Mutating an antibody against a Salibacterium transposase/invertase

The target was a TIGR01784 family transposase/invertase from Salibacterium halotolerans, possibly just one domain of it: MMRKPEGDKVVEIMVSYEKEGLDKGLEQGLEQGKKQGKEINKIETASAMLKKDMDVPLIAEITGLPFKDIIRLKEK

The starting binder was an antibody Fv, the paired variable domains of a heavy chain (HC) and a light chain (LC): VH: QVQLQESGGGLVQPRGSLKLSCAASGFTFSKFYMNWVRQAPGKGLEWVARIRNKKNGYATYYADSVRDRFTISRDDSQSMLYLQMNNLKTEDTGIYYCVRTLENNPGDYWGQGTTLTVSS VL: DIQLTQSPSSLAVSAGEKVTMNCKSSQNLDDEDDPGSGLAWYRQKPGQSPKLLIYWNKYRLSGVPDRFTGSGSGTDFTLTISSVQAEDLAVYYCKQDGDTWTFGGGTKLEIK

The site was a mostly helical surface where the target's nonpolar Pro57, Ala60, Phe67 and Ile71 lay among its charged Asp55, Glu61, Lys68 and Glu75. Antibody residues carry an HC or LC label here and are numbered sequentially along each chain, not by an antibody scheme. All structures and outcomes were computed predictions about the interface, not measurements.

The first mutant changed LC aspartate 34 to valine in CDR-L1, and predicted affinity worsened. The aspartate had formed a salt bridge with target Lys68, which an uncharged valine cannot do. Losing it may have been the cause, but the mutant could not be placed reliably on the target. The starting sequence remained the working design.

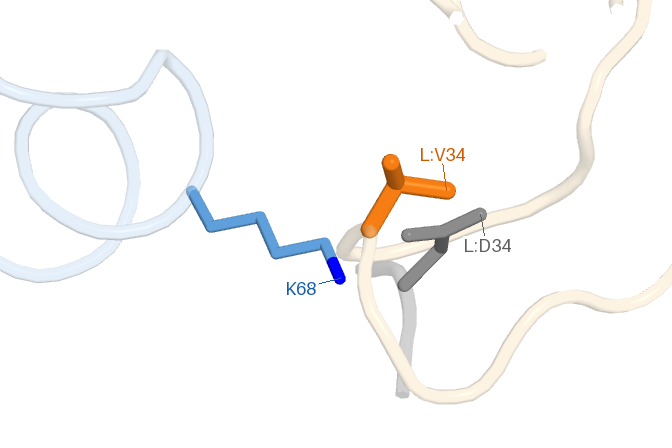
LC aspartate 34 to valine, overlaid on the earlier pose beside target Lys68, with the old side chain gray, the new one orange and the target blue. In every panel, a dashed line is a polar contact in that particular model; only those that persist from model to model count as bonds in the text.

Changing HC asparagine 56 to serine left modelled binding about the same. Neither small polar side chain kept up any contact with the target from this spot in CDR-H2, so there was probably little to gain or lose. The mutation was not kept.

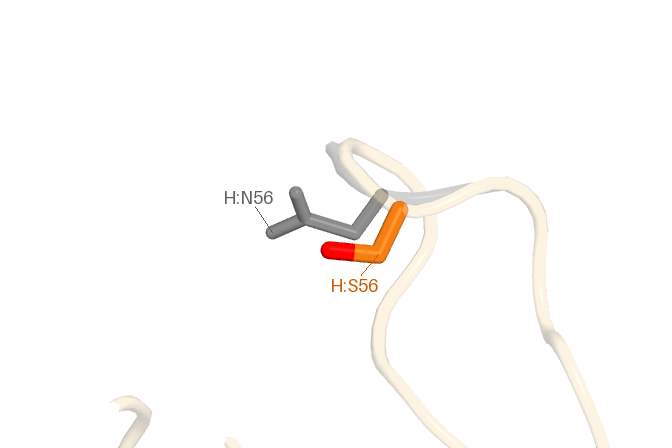
HC asparagine 56 to serine, with no target residue near enough to draw.

Pairing LC aspartate 34 to valine with LC proline 35 to aspartate seemed to enhance predicted affinity. In place of the salt bridge, LC Val34 nestled against target Lys68, Ile71 and Arg72, a reasonable fit because lysine and arginine have greasy stems beneath their charged tips. LC Asp35 gave up the proline's contact with target Ile71 and sat near target Glu75, normally an awkward meeting of like charges. Elsewhere, LC Asp31 reached target Lys68 and LC Lys58 formed a salt bridge with target Glu75.

Since the valine had hurt on its own, replacing the rigid proline may have let CDR-L1 settle into a shape that could use it. This double mutant became the working design.

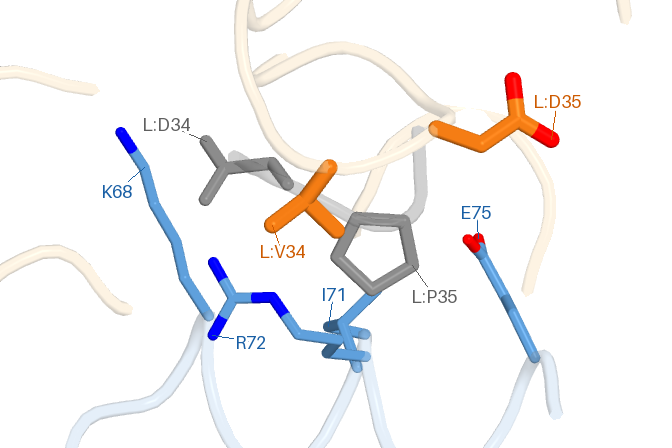
LC aspartate 34 to valine and proline 35 to aspartate, overlaid beside target Lys68, Ile71, Arg72 and Glu75.

The next mutant combined HC asparagine 105 to lysine, LC tyrosine 55 to phenylalanine and LC tyrosine 59 to leucine. Computed affinity fell sharply, and no trustworthy binding geometry emerged. HC Asn105 had rested on target Phe67. LC Tyr55, a framework residue, had hydrogen bonded to the backbone of target Val56 while covering Val56, Pro57 and Phe67. LC Tyr59 in CDR-L2 had lain against target Ile71 and Lys74 and hydrogen bonded to Glu75. Removing both tyrosine hydroxyls was a plausible cause, though no single mutation could be blamed. All were dropped.

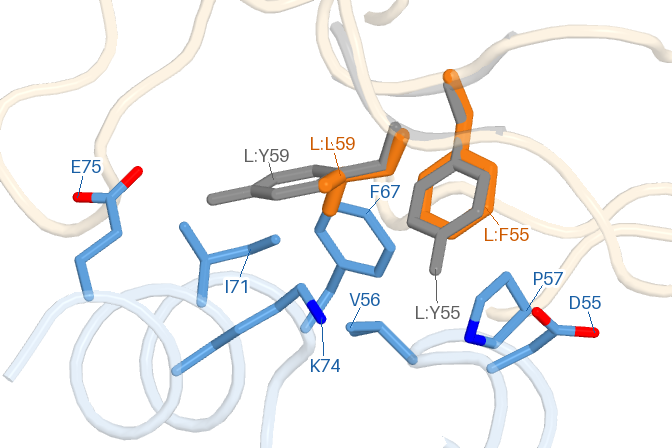
LC tyrosine 55 to phenylalanine and tyrosine 59 to leucine, overlaid on the earlier pose near target Val56, Pro57, Phe67, Ile71 and Glu75.

Mutating LC asparagine 57 to leucine was predicted to strengthen binding, and it joined the working design. Neither residue at this CDR-L2 position touched the target consistently, so direct contacts did not explain the gain.

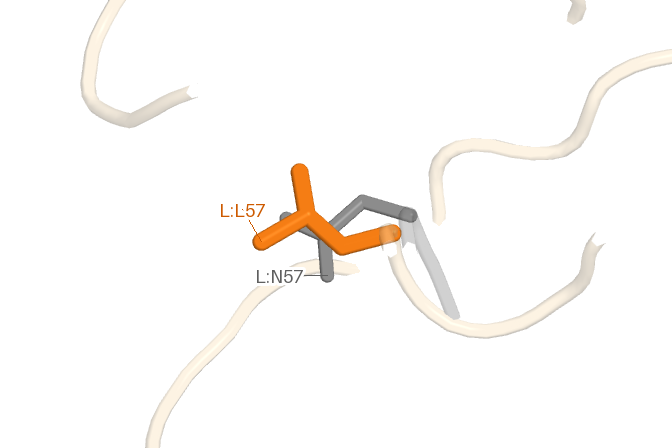
LC asparagine 57 to leucine, with no target residue in drawing range.

Together, LC aspartate 31 to glycine and LC leucine 61 to glycine appeared to diminish modelled affinity greatly. LC Asp31 had made a salt bridge with target Lys68, and LC Leu61 had leaned on target Asp55. Glycine removes those side chains and might also have loosened CDR-L1 and CDR-L2, but the mutant's position on the target was too uncertain to tell. It was set aside.

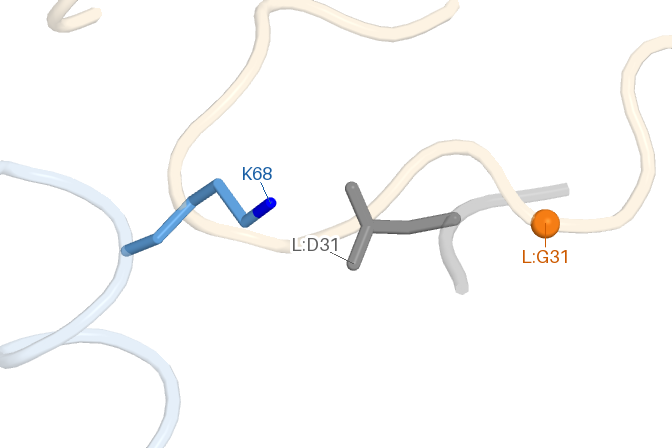
LC aspartate 31 to glycine, overlaid on the earlier pose with target Lys68.

With LC glycine 98 to aspartate, predicted affinity held roughly steady. This CDR-L3 position had no lasting target contact before or after. A hydrogen bond from HC Lys31 to the backbone of target Glu61 disappeared, apparently at little cost. The working design kept its glycine.

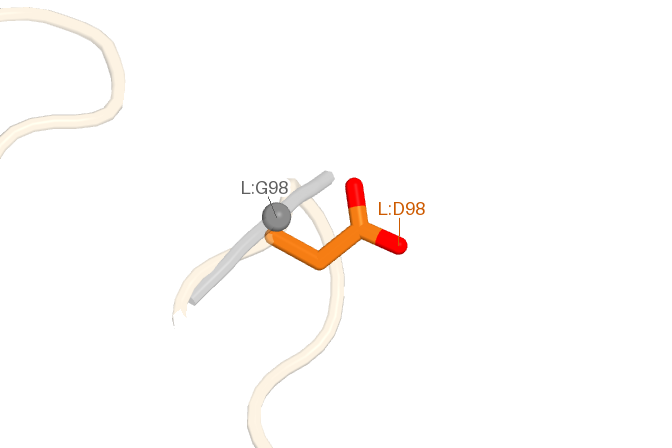
LC glycine 98 to aspartate, with no target residue close enough to show.

Combining LC tyrosine 55 to phenylalanine with LC serine 62 to lysine weakened computed binding severely and left no dependable model of the complex. Phenylalanine lacks the hydroxyl that had reached the backbone of target Val56. LC Ser62 had hydrogen bonded to target Asp55, and a long lysine, despite its complementary charge, may not have fitted that close arrangement. Either mutation could have done the damage, and neither was kept.

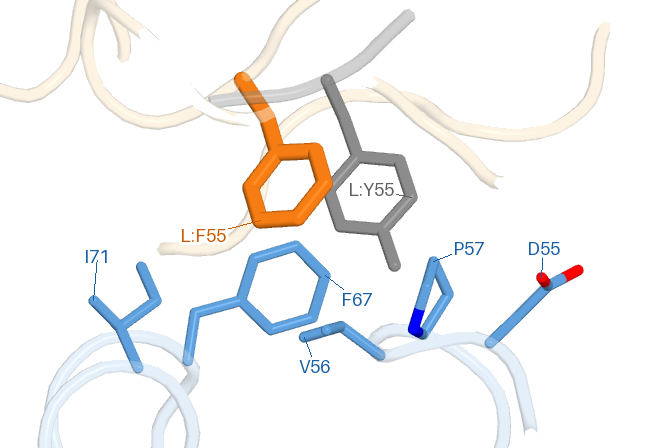
LC tyrosine 55 to phenylalanine, with target Asp55, Val56, Pro57, Phe67 and Ile71.

A mutant carrying HC aspartate 108 to phenylalanine, LC tyrosine 55 to tryptophan and LC leucine 61 to methionine seemed to lose much of its predicted affinity and was discarded. HC Asp108 in CDR-H3 had only grazed target Pro57, whereas the phenylalanine pressed against Pro57, Leu58 and Glu61. LC Met61 stayed on target Asp55. LC Trp55 kept the tyrosine's packing and added target Ile71, but lost the hydrogen bond to Val56.

The antibody also shifted, parting HC Leu102 from target Ala60, LC Tyr59 from target Ile71 and HC Lys31 from the backbone of target Glu61. The larger rings may have made their new contacts at the expense of the overall fit.

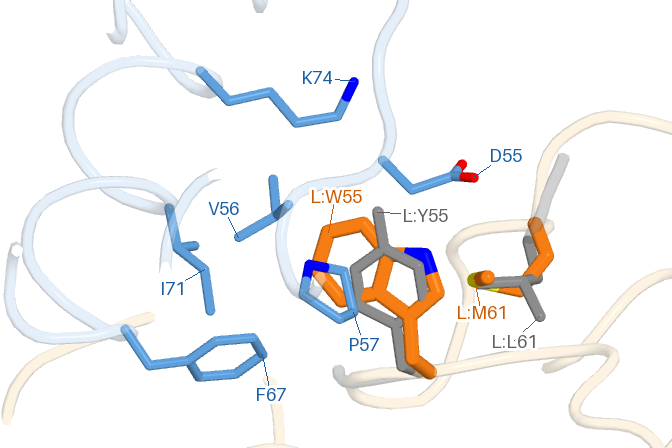
LC tyrosine 55 to tryptophan and leucine 61 to methionine, with target Asp55, Val56, Pro57, Phe67, Ile71 and Lys74.

Next came LC arginine 60 to tyrosine in CDR-L2. Modelled affinity dropped steeply, so the arginine stayed. Both side chains merely brushed target Asp55, and neighboring LC Leu61 even gained a contact with target Pro57. Losing a positive charge near an aspartate could have mattered, but the contacts did not account for so large an effect.

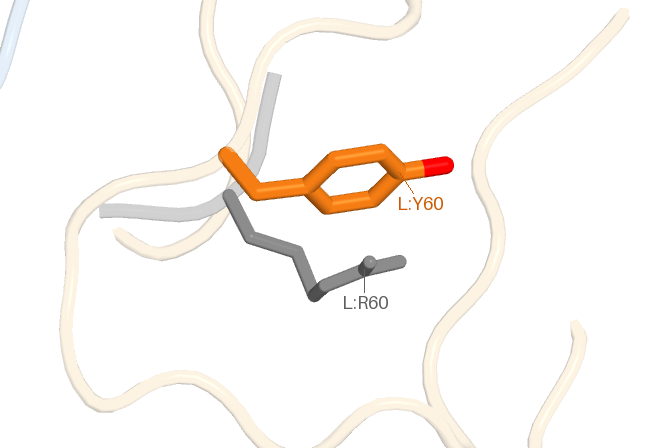
LC arginine 60 to tyrosine in overlay, with no target residue near enough to draw.

Changing HC threonine 101 to valine, LC aspartate 97 to asparagine and LC threonine 100 to proline strengthened predicted binding. None of these positions in CDR-H3 and CDR-L3 engaged the target steadily in either design. Over in CDR-L1, however, LC Asp33 gained a salt bridge with target Lys68, while LC Trp56 in CDR-L2 lost touch with that lysine. The benefit was presumably indirect, perhaps through loop shape, and could not be assigned to any one mutation. All three entered the working design.

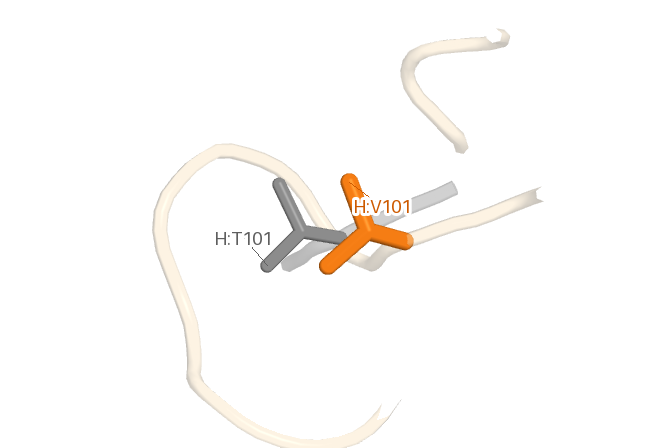
HC threonine 101 to valine, with no target residue in drawing range.

Switching HC arginine 100 to tyrosine appeared to cut computed affinity heavily. The CDR-H3 arginine's salt bridge with target Glu61 gave way to a hydrogen bond from a neutral hydroxyl. New contacts from HC Asn105 and HC Pro106 to target Pro57 did not make up the difference, suggesting that the positive charge itself mattered. The arginine was retained.

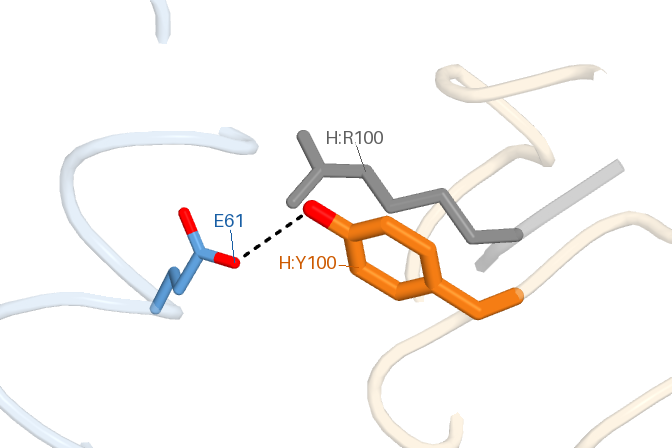
HC arginine 100 to tyrosine, with target Glu61.

Another mutant brought together HC phenylalanine 32 to tyrosine, HC leucine 102 to aspartate and LC aspartate 33 to glutamate. Predicted affinity was far worse, and it was not carried forward. HC Tyr32 in CDR-H1 still lay against target Glu61 and added a hydrogen bond to it, while the salt bridge from LC position 33 moved from target Lys68 to Arg72. HC Asp102 lost the leucine's hold on target Ala60 and Glu61. Putting an acid near that glutamate looked the likeliest problem, although this mutant could not isolate it.

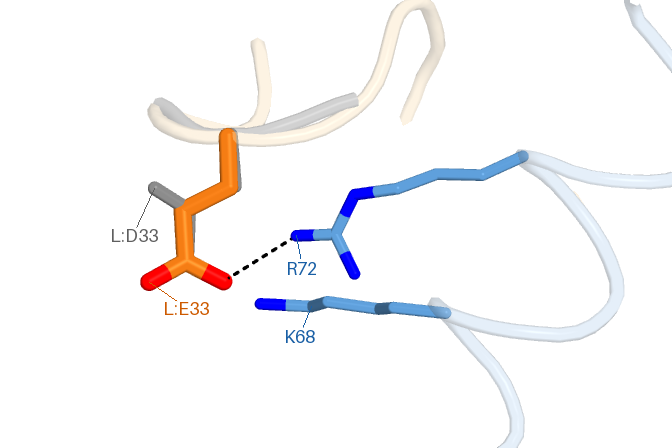
LC aspartate 33 to glutamate, with target Lys68 and Arg72.

On its own, HC leucine 102 to proline was predicted to weaken binding greatly and was rejected. Like the aspartate, proline failed to maintain contact with target Ala60 and Glu61, pointing to a need for the leucine's nonpolar reach. It may also have bent CDR-H3, since other contacts moved: HC Asn105 met target Pro57, LC Trp56 returned to target Lys68, and LC Asp33 lost its salt bridge.

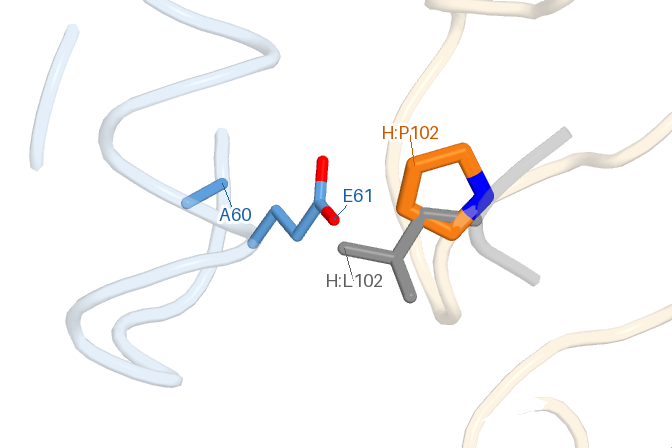
HC leucine 102 to proline, with target Ala60 and Glu61.

Mutating LC tyrosine 55 to arginine seemed to diminish modelled affinity drastically. The antibody sat differently, with the arginine forming a salt bridge to target Asp55 and touching Leu58. That was apparently a poor trade for the tyrosine's backbone hydrogen bond and its ring's fit against target Val56, Pro57 and Phe67. The working design was unchanged.

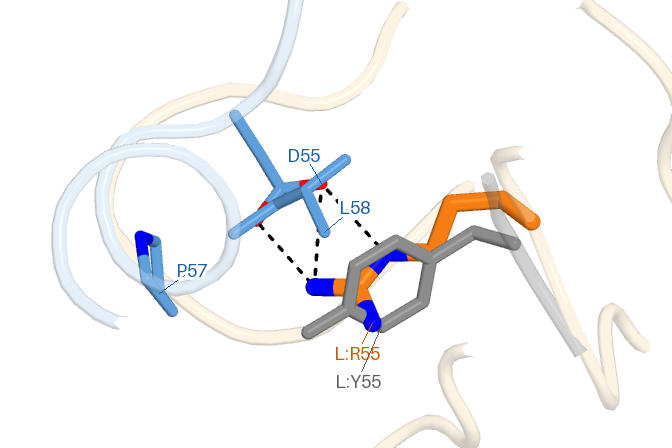
LC tyrosine 55 to arginine, with the old binder overlaid on the new pose beside target Asp55, Pro57 and Leu58.

When LC aspartate 33 to glutamate was tried alone, predicted affinity was about the same. The longer acid lay along target Lys68 and formed salt bridges with both Lys68 and Arg72. The extra pairing may have added little because charges must shed water to meet. This mutation was not adopted, but it suggested that the two HC mutations that accompanied it earlier were behind that mutant's decline.

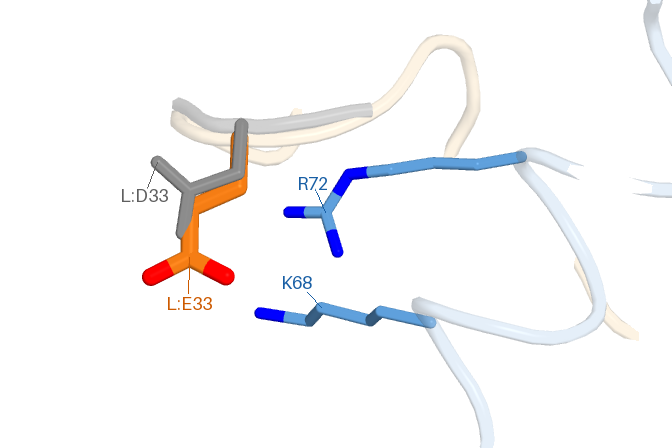
LC aspartate 33 to glutamate, shown beside target Lys68 and Arg72.

The best design overall carried HC threonine 101 to valine and, on the LC, aspartate 34 to valine, proline 35 to aspartate, asparagine 57 to leucine, aspartate 97 to asparagine and threonine 100 to proline. Its interface was modelled with confidence, and its predicted binding was far better than that of the starting antibody.

Its sequence was: VH: QVQLQESGGGLVQPRGSLKLSCAASGFTFSKFYMNWVRQAPGKGLEWVARIRNKKNGYATYYADSVRDRFTISRDDSQSMLYLQMNNLKTEDTGIYYCVRVLENNPGDYWGQGTTLTVSS VL: DIQLTQSPSSLAVSAGEKVTMNCKSSQNLDDEDVDGSGLAWYRQKPGQSPKLLIYWLKYRLSGVPDRFTGSGSGTDFTLTISSVQAEDLAVYYCKQNGDPWTFGGGTKLEIK

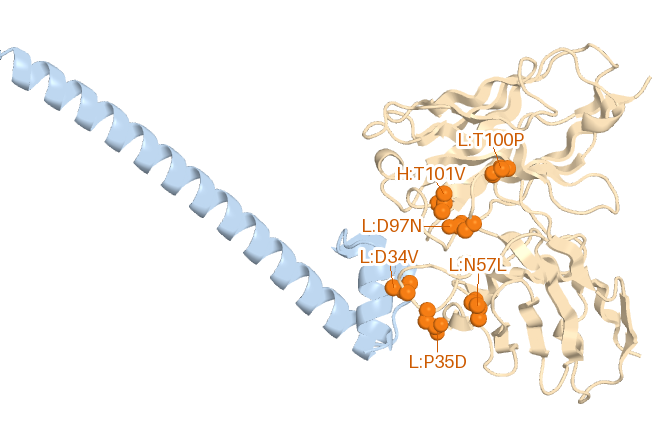
The whole final complex, with the target pale blue, the antibody pale orange and side chains that differ from the start as orange spheres.

Taken together, the predictions favored an aromatic center over the target's nonpolar patch. LC Tyr55 supplied both a ring for target Val56, Pro57 and Phe67 and a hydrogen bond to the backbone, and every mutant that replaced it fared far worse, though only arginine was tested alone. LC Trp56 and LC Tyr59 covered target Ile71, with the tyrosine also bonding to Glu75, while HC Asn105 and HC Pro106 helped enclose target Phe67.

Around that center, the models favored a positive HC Arg100 opposite target Glu61, flanked by nonpolar HC Phe32 and HC Leu102. Acids at LC 31 and 33 suited target Lys68, with either aspartate or glutamate serving at 33. Valine at LC 34 suited the surface around target Ile71, but helped only alongside LC Asp35. Target Asp55 was met by LC Leu61 and the small, hydrogen-bonding LC Ser62.

The predictions argued against stripping contact residues down to glycine, putting an acid or proline at HC 102, or trading established hydrogen bonds and salt bridges for extra bulk. The predicted gains came from reworking CDR-L1 and from positions with no steady target contact, while the central residues stayed as they were.